The target was large ribosomal subunit protein bL28.

Target sequence: MARVCQITGKKTRTGNNVSHANNKTKRTFAPNIQKKRFFLSEENRWVTLKLSTKAIKTISSKGLSAVLEKATAAGYLKKY

Starting antibody Fv, numbered sequentially along each chain: VH: EVQLQQSGPVLVKPGASVKISCKASGYTYTYLYVHWVRQSNGKSLEWIGRIKPRSGSTSYKHNFKDKASLTVDKSSSTAYMELHSLTSEDSAVYYCARNYYKYWGQGTTLTVSS VL: QAVVTQESALTTSPGETVTLTCRSSTGAVTEDHNANWVQEKPDHLFTGLIAGTDVRLPGVPARFSGSLIGDKAALTITGAQTEDEAIYFCALRYNNLRVFGGGTKLTVL

None of these binders was made or tested; all structures and binding effects are predictions.

The first mutant, VL Glu31Ser/Asn36Gln, greatly weakened predicted binding. VL Glu31 had rested against target Lys62 and formed a salt bridge with Lys70, while VL Asn36 had hydrogen-bonded to target Glu69. Serine cannot supply that charge and glutamine changes the amide's reach, but the mutant could not be placed reliably, so its contacts were unknown. The starting sequence remained the working design.

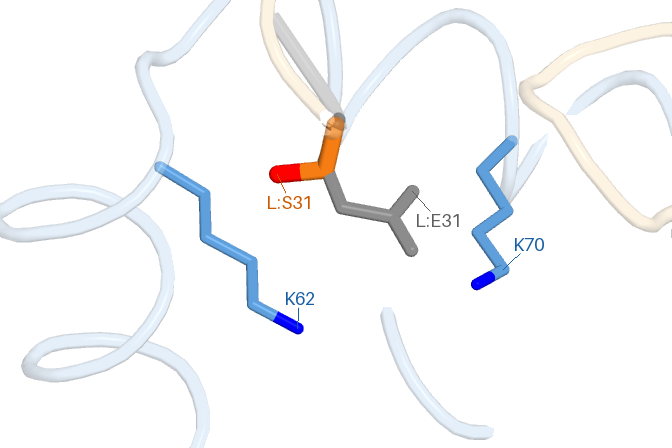
VL Glu31Ser, overlaid on the earlier pose near target Lys62 and Lys70, with the old side chain gray, the new one orange and target residues blue. Throughout, dashed lines are the polar contacts of just the one model drawn; the discussion ignores those that don't recur across predictions.

Basically, VH Tyr100Thr with VL Asn36Arg pushed predicted binding sharply downward. The tyrosine had lain across target Glu69, Thr72 and Ala73, hydrogen-bonding to Thr72. No dependable pose emerged. Both mutants so far had enlarged VL Asn36, hinting at limited room there, though neither changed it alone.

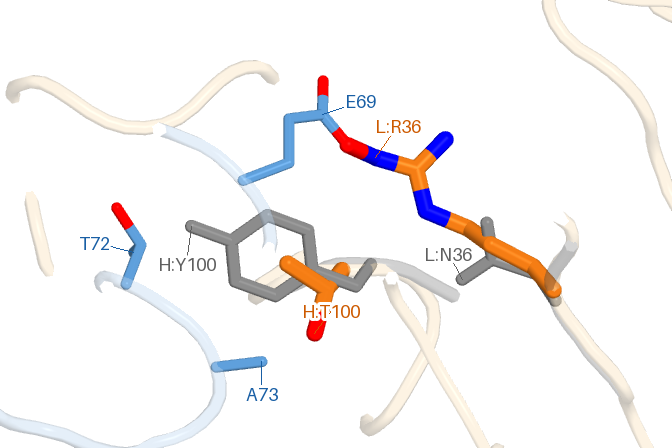
VH Tyr100Thr and VL Asn36Arg beside target Glu69, Thr72 and Ala73.

Let's talk about VH Lys52Arg/Asn99Tyr with VL Asp32Arg. It helped predicted binding and became the working design. VH Arg52 kept the lysine's salt bridge to target Glu43 and added packing and a hydrogen bond with Tyr80. VH Tyr99 bonded to the target's Ala73 backbone, where asparagine had made no lasting contact. VL Arg32, replacing an aspartate that only grazed the target, lay against Lys62 and bonded to the backbones of Ser61 and Lys62. Any of these longer hydrogen-bond donors may have contributed, despite the loss of the bond from VL Asn36 to target Glu69.

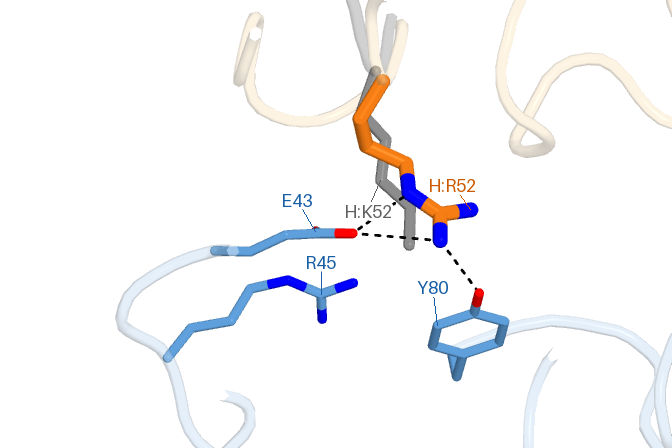
VH Lys52Arg with target Glu43, Arg45 and Tyr80.

VH Tyr33Trp with VL Asp54Trp/Arg93Gly greatly weakened modelled binding. The tryptophans touched target Glu43 and Lys70, but without the former hydrogen bond and salt bridge, respectively. Glycine gave up VL Arg93's salt bridge to target Glu42 and its hydrogen bond to Ser65. Bulk was probably a poor substitute for polar partners on this charged surface.

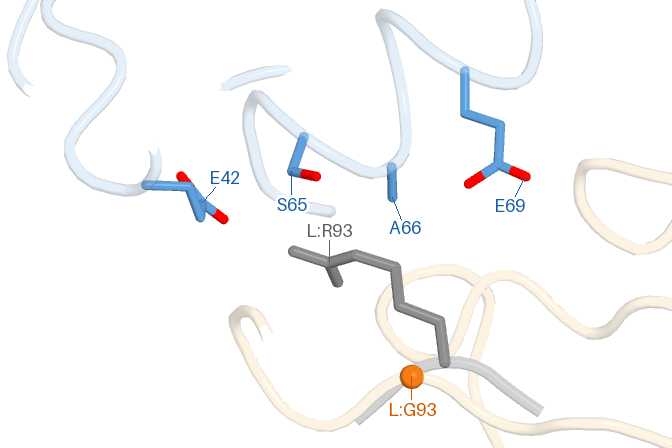
VL Arg93Gly near target Glu42, Ser65, Ala66 and Glu69.

VH Tyr33Asp, on its own, pushed predicted binding downward. The hydrogen bond to target Glu43 disappeared, and the new carboxylate sat near target Glu69. VH Arg50 also lost its salt bridges to target Glu42 and Glu69, suggesting that another negative charge unsettled this acidic patch.

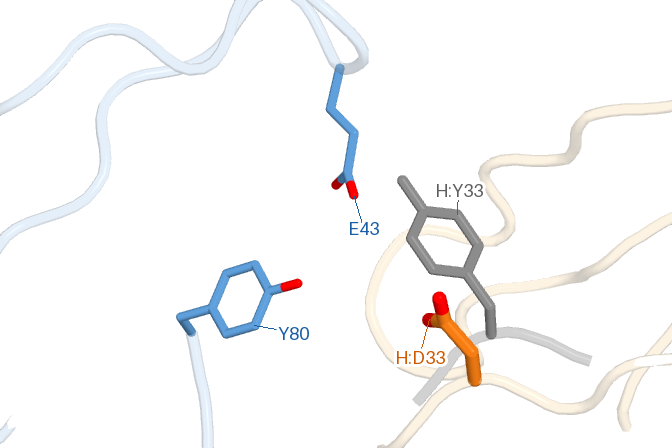
VH Tyr33Asp with target Glu43 and Tyr80.

Next came VH Ser55Ala/Ser57Gln with VL Asn95Val. It made little difference to predicted binding and was not kept. VH Gln57 leaned on target Glu43 more than serine had, but VH position 55 still had no stable contact and VL position 95 still only brushed target Glu42. These peripheral sites seemed tolerant.

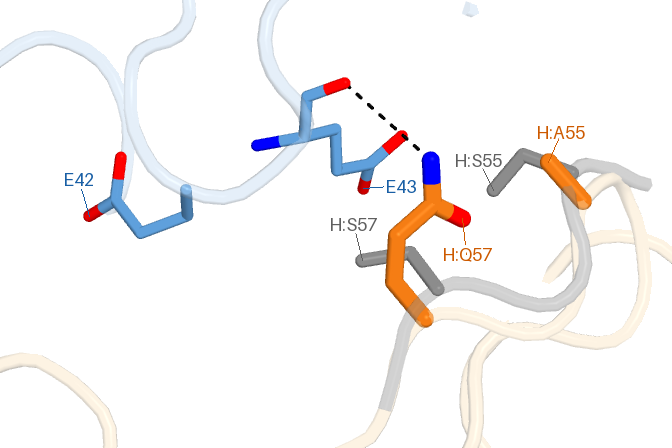
VH Ser55Ala/Ser57Gln with target Glu42 and Glu43.

VH Arg52Tyr with VL Arg32Asp severely weakened predicted binding. It removed the arginines that had engaged target Glu43 and Tyr80 on one side and Ser61 and Lys62 on the other. Losing both plausibly explained the drop, although the new pose was too uncertain to interpret.

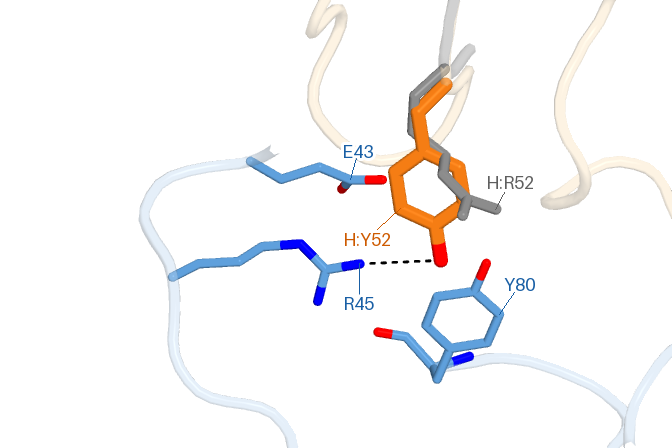
VH Arg52Tyr near target Glu43, Arg45 and Tyr80.

Basically, VH Tyr33Ile with VL Gly52Arg lowered computed binding. Where glycine had skimmed target Lys70, arginine pressed against Ala66, Glu69 and Lys70 and formed a salt bridge with Glu69. But isoleucine lost the bond to target Glu43, the pose shifted, and VH Arg50 and VH Arg52 lost their salt bridges. The new contacts apparently could not repay that disruption.

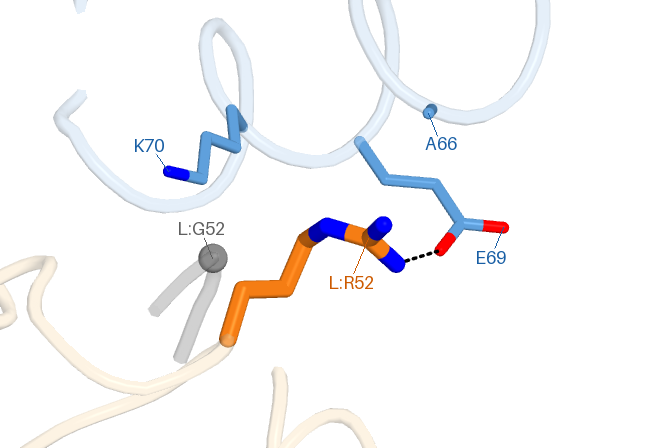
VL Gly52Arg beside target Ala66, Glu69 and Lys70.

Let's turn to VH Arg52Asn with VL Asp54Glu. It hurt predicted binding. Glutamate preserved the salt bridge to target Lys70, whereas asparagine offered target Glu43 only a hydrogen bond and no longer reached Tyr80. VH Arg50 lost its salt bridges too. The shorter, neutral VH side chain was the likelier cause.

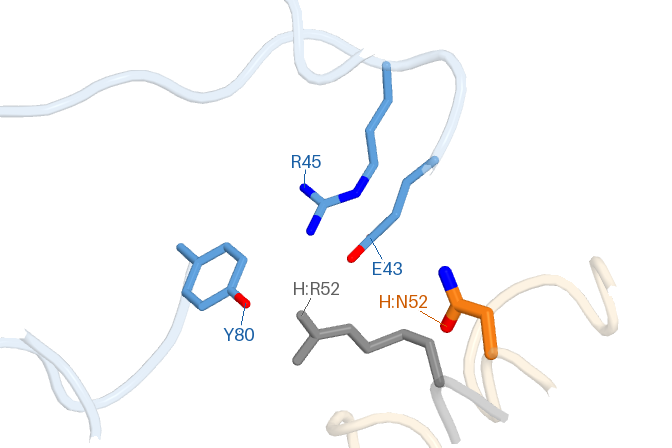
VH Arg52Asn with target Glu43, Arg45 and Tyr80.

VH Tyr100Met left predicted binding essentially unchanged and was not carried forward. Methionine still covered target Thr72 and Ala73 but lacked the tyrosine's hydrogen bonds to Thr72 and the Glu69 backbone. Those bonds seemed dispensable, though a new salt bridge from VL Arg98 to target Glu42 may have compensated.

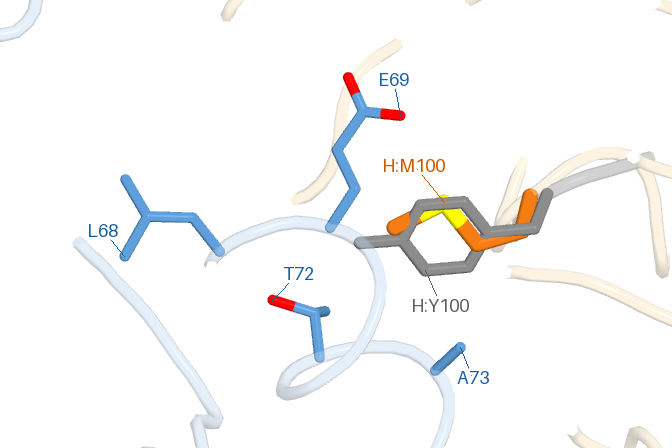
VH Tyr100Met beside target Leu68, Glu69, Thr72 and Ala73.

VH Tyr31Met/Tyr99Phe with VL Asp54Tyr sent modelled binding downward. Methionine lost VH Tyr31's hold on target Lys78 and Lys79. Phenylalanine touched target Ala73 but had no hydroxyl to bond with its backbone, and VL Tyr54 traded a salt bridge for a glancing contact with target Lys70. Any of these losses could have mattered.

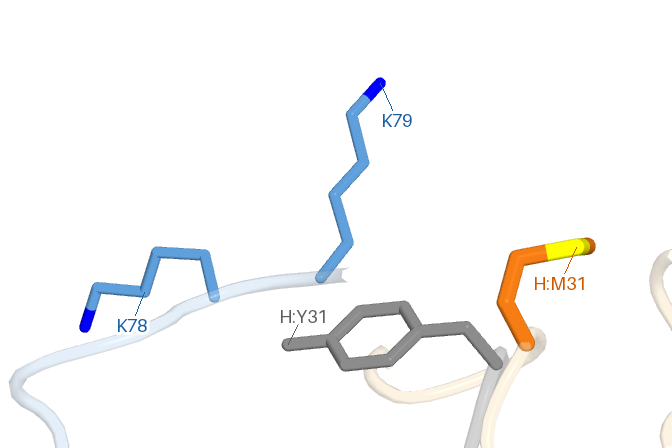
VH Tyr31Met near target Lys78 and Lys79.

Consider VL Gly52Gln/Asp54Gln. It hurt predicted binding badly. Both original residues had sat by target Lys70, with the aspartate balancing its charge. Crowding the glycine's space while removing that charge was a possible cause, but there was no trustworthy pose to confirm it.

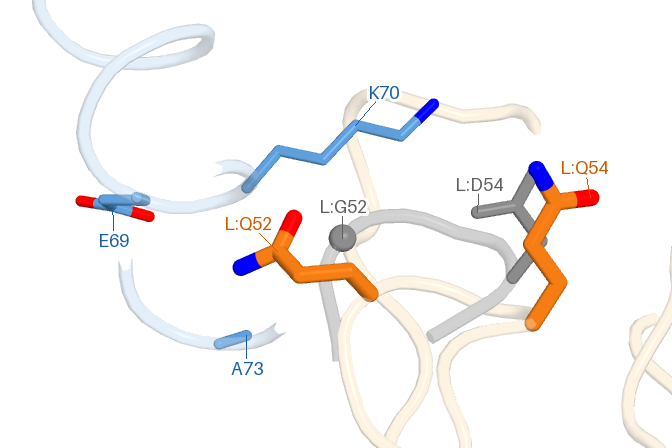
VL Gly52Gln/Asp54Gln with target Glu69, Lys70 and Ala73.

VH Arg52Lys with VL Val55Pro weakened predicted binding. Proline retained the valine's contacts with target Lys70, Ala73 and Ala74. Lysine kept the salt bridge to target Glu43 but lost Tyr80, suggesting that arginine's broad, flat tip offered more than charge. An effect of proline on the loop could not be excluded.

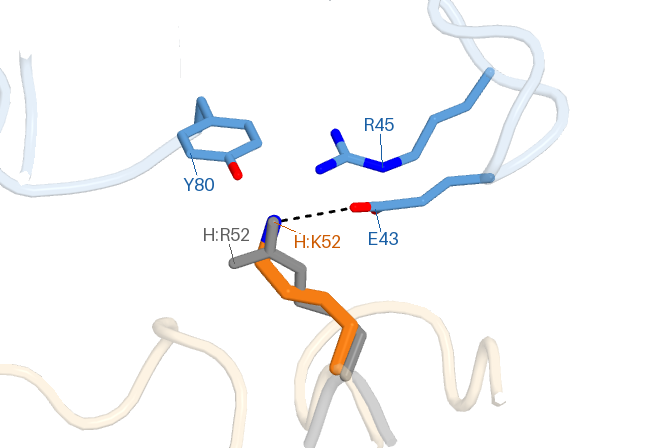
VH Arg52Lys beside target Glu43, Arg45 and Tyr80.

Basically, VH Tyr100Phe with VL Glu31Leu hardly moved predicted binding, so the working design stood. Phenylalanine kept the packing against target Glu69, Thr72 and Ala73 without the hydrogen bonds. Leucine stayed against target Lys62 without the salt bridge to Lys70. Neither original polar group appeared essential.

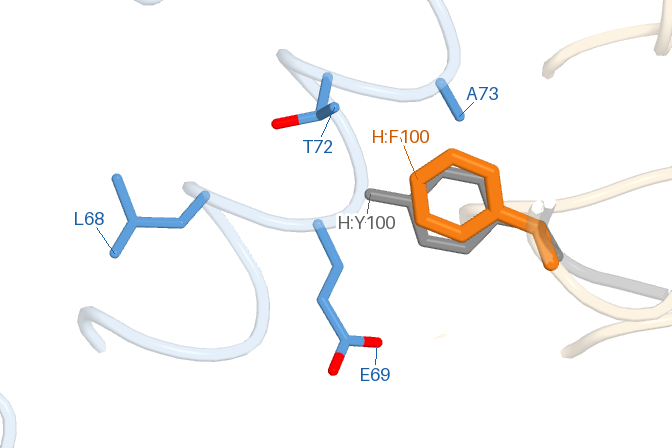
VH Tyr100Phe near target Leu68, Glu69, Thr72 and Ala73.

Let's talk about VH Arg54Glu with VL Arg93Lys. It helped predicted binding, and both changes joined the working design. VH Arg54 had held a positive charge near target Lys79; glutamate made only faint contact there but presumably relieved the repulsion. VL Lys93 kept the arginine's links to target Glu42 and Ser65 and added a salt bridge to Glu69, which VH Arg50 released. Either change, or both, could have supplied the gain.

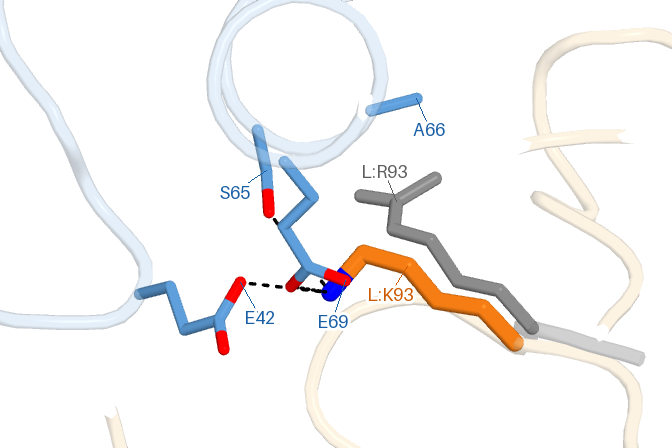
VL Arg93Lys with target Glu42, Ser65, Ala66 and Glu69.

VH Tyr100Pro strengthened predicted binding and was kept. The tyrosine's contacts with target Glu69, Thr72 and Ala73 vanished and proline made no persistent ones, so direct contacts did not explain the result. Elsewhere, VL Asn34 regained a hydrogen bond to target Glu69, the VL Gly52 backbone bonded to target Lys70, and VL Lys93 met target Ala66. Proline may have shaped its loop so that VL could settle more favorably.

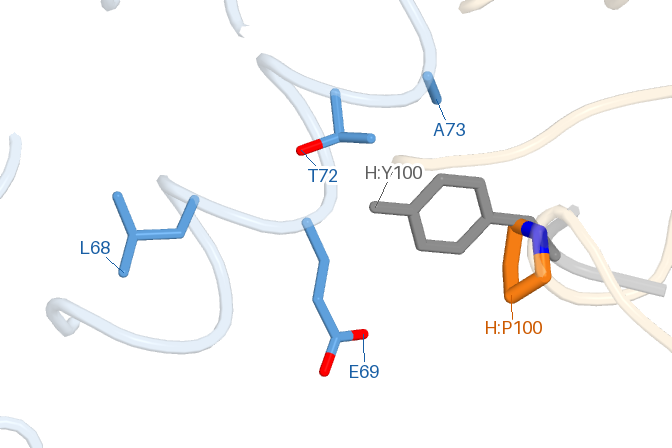
VH Tyr100Pro beside target Leu68, Glu69, Thr72 and Ala73.

That mutant was the best overall, with a confidently modelled interface and far better predicted binding than the start. It carried VH Lys52Arg/Arg54Glu/Asn99Tyr/Tyr100Pro and VL Asp32Arg/Arg93Lys.

Final sequence: VH: EVQLQQSGPVLVKPGASVKISCKASGYTYTYLYVHWVRQSNGKSLEWIGRIRPESGSTSYKHNFKDKASLTVDKSSSTAYMELHSLTSEDSAVYYCARYPYKYWGQGTTLTVSS VL: QAVVTQESALTTSPGETVTLTCRSSTGAVTERHNANWVQEKPDHLFTGLIAGTDVRLPGVPARFSGSLIGDKAALTITGAQTEDEAIYFCALKYNNLRVFGGGTKLTVL

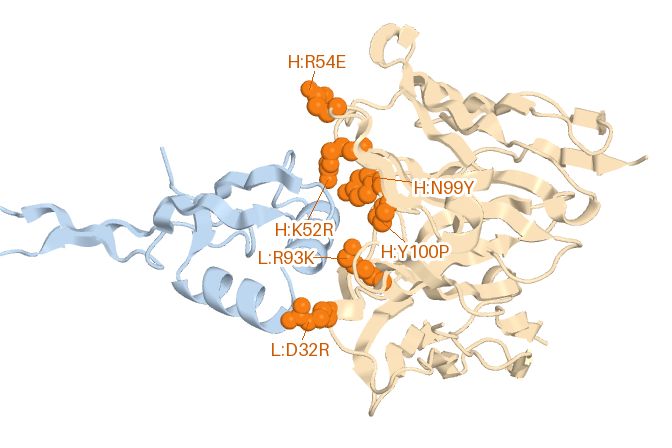
The final complex, with the target pale blue, the binder pale orange and side chains that differ from the start as orange spheres.

For this target, the predictions favored matching charge patch by patch. The target's Glu42, Glu43 and Glu69 were best met by positive side chains (VH Arg50, VH Arg52, VL Lys93 and VL Arg98), backed by hydrogen bonds from VH Tyr33 and VL Asn34. Target Lys70 suited an acid at VL position 54. Around these, VL Arg32 reached the target's Ser61 backbone, VL Val55 covered target Ala73 and Ala74, and VH Tyr31 lay against target Lys78 and Lys79. At VH position 100, proline was preferred to a contacting ring.

The predictions argued against an acid at VH position 33. More tentatively, since those changes came in groups, they also argued against enlarging VL Asn36 or VL Gly52, replacing VH Arg52, removing the charge at VL position 54 or 93, and placing a positive side chain beside target Lys79.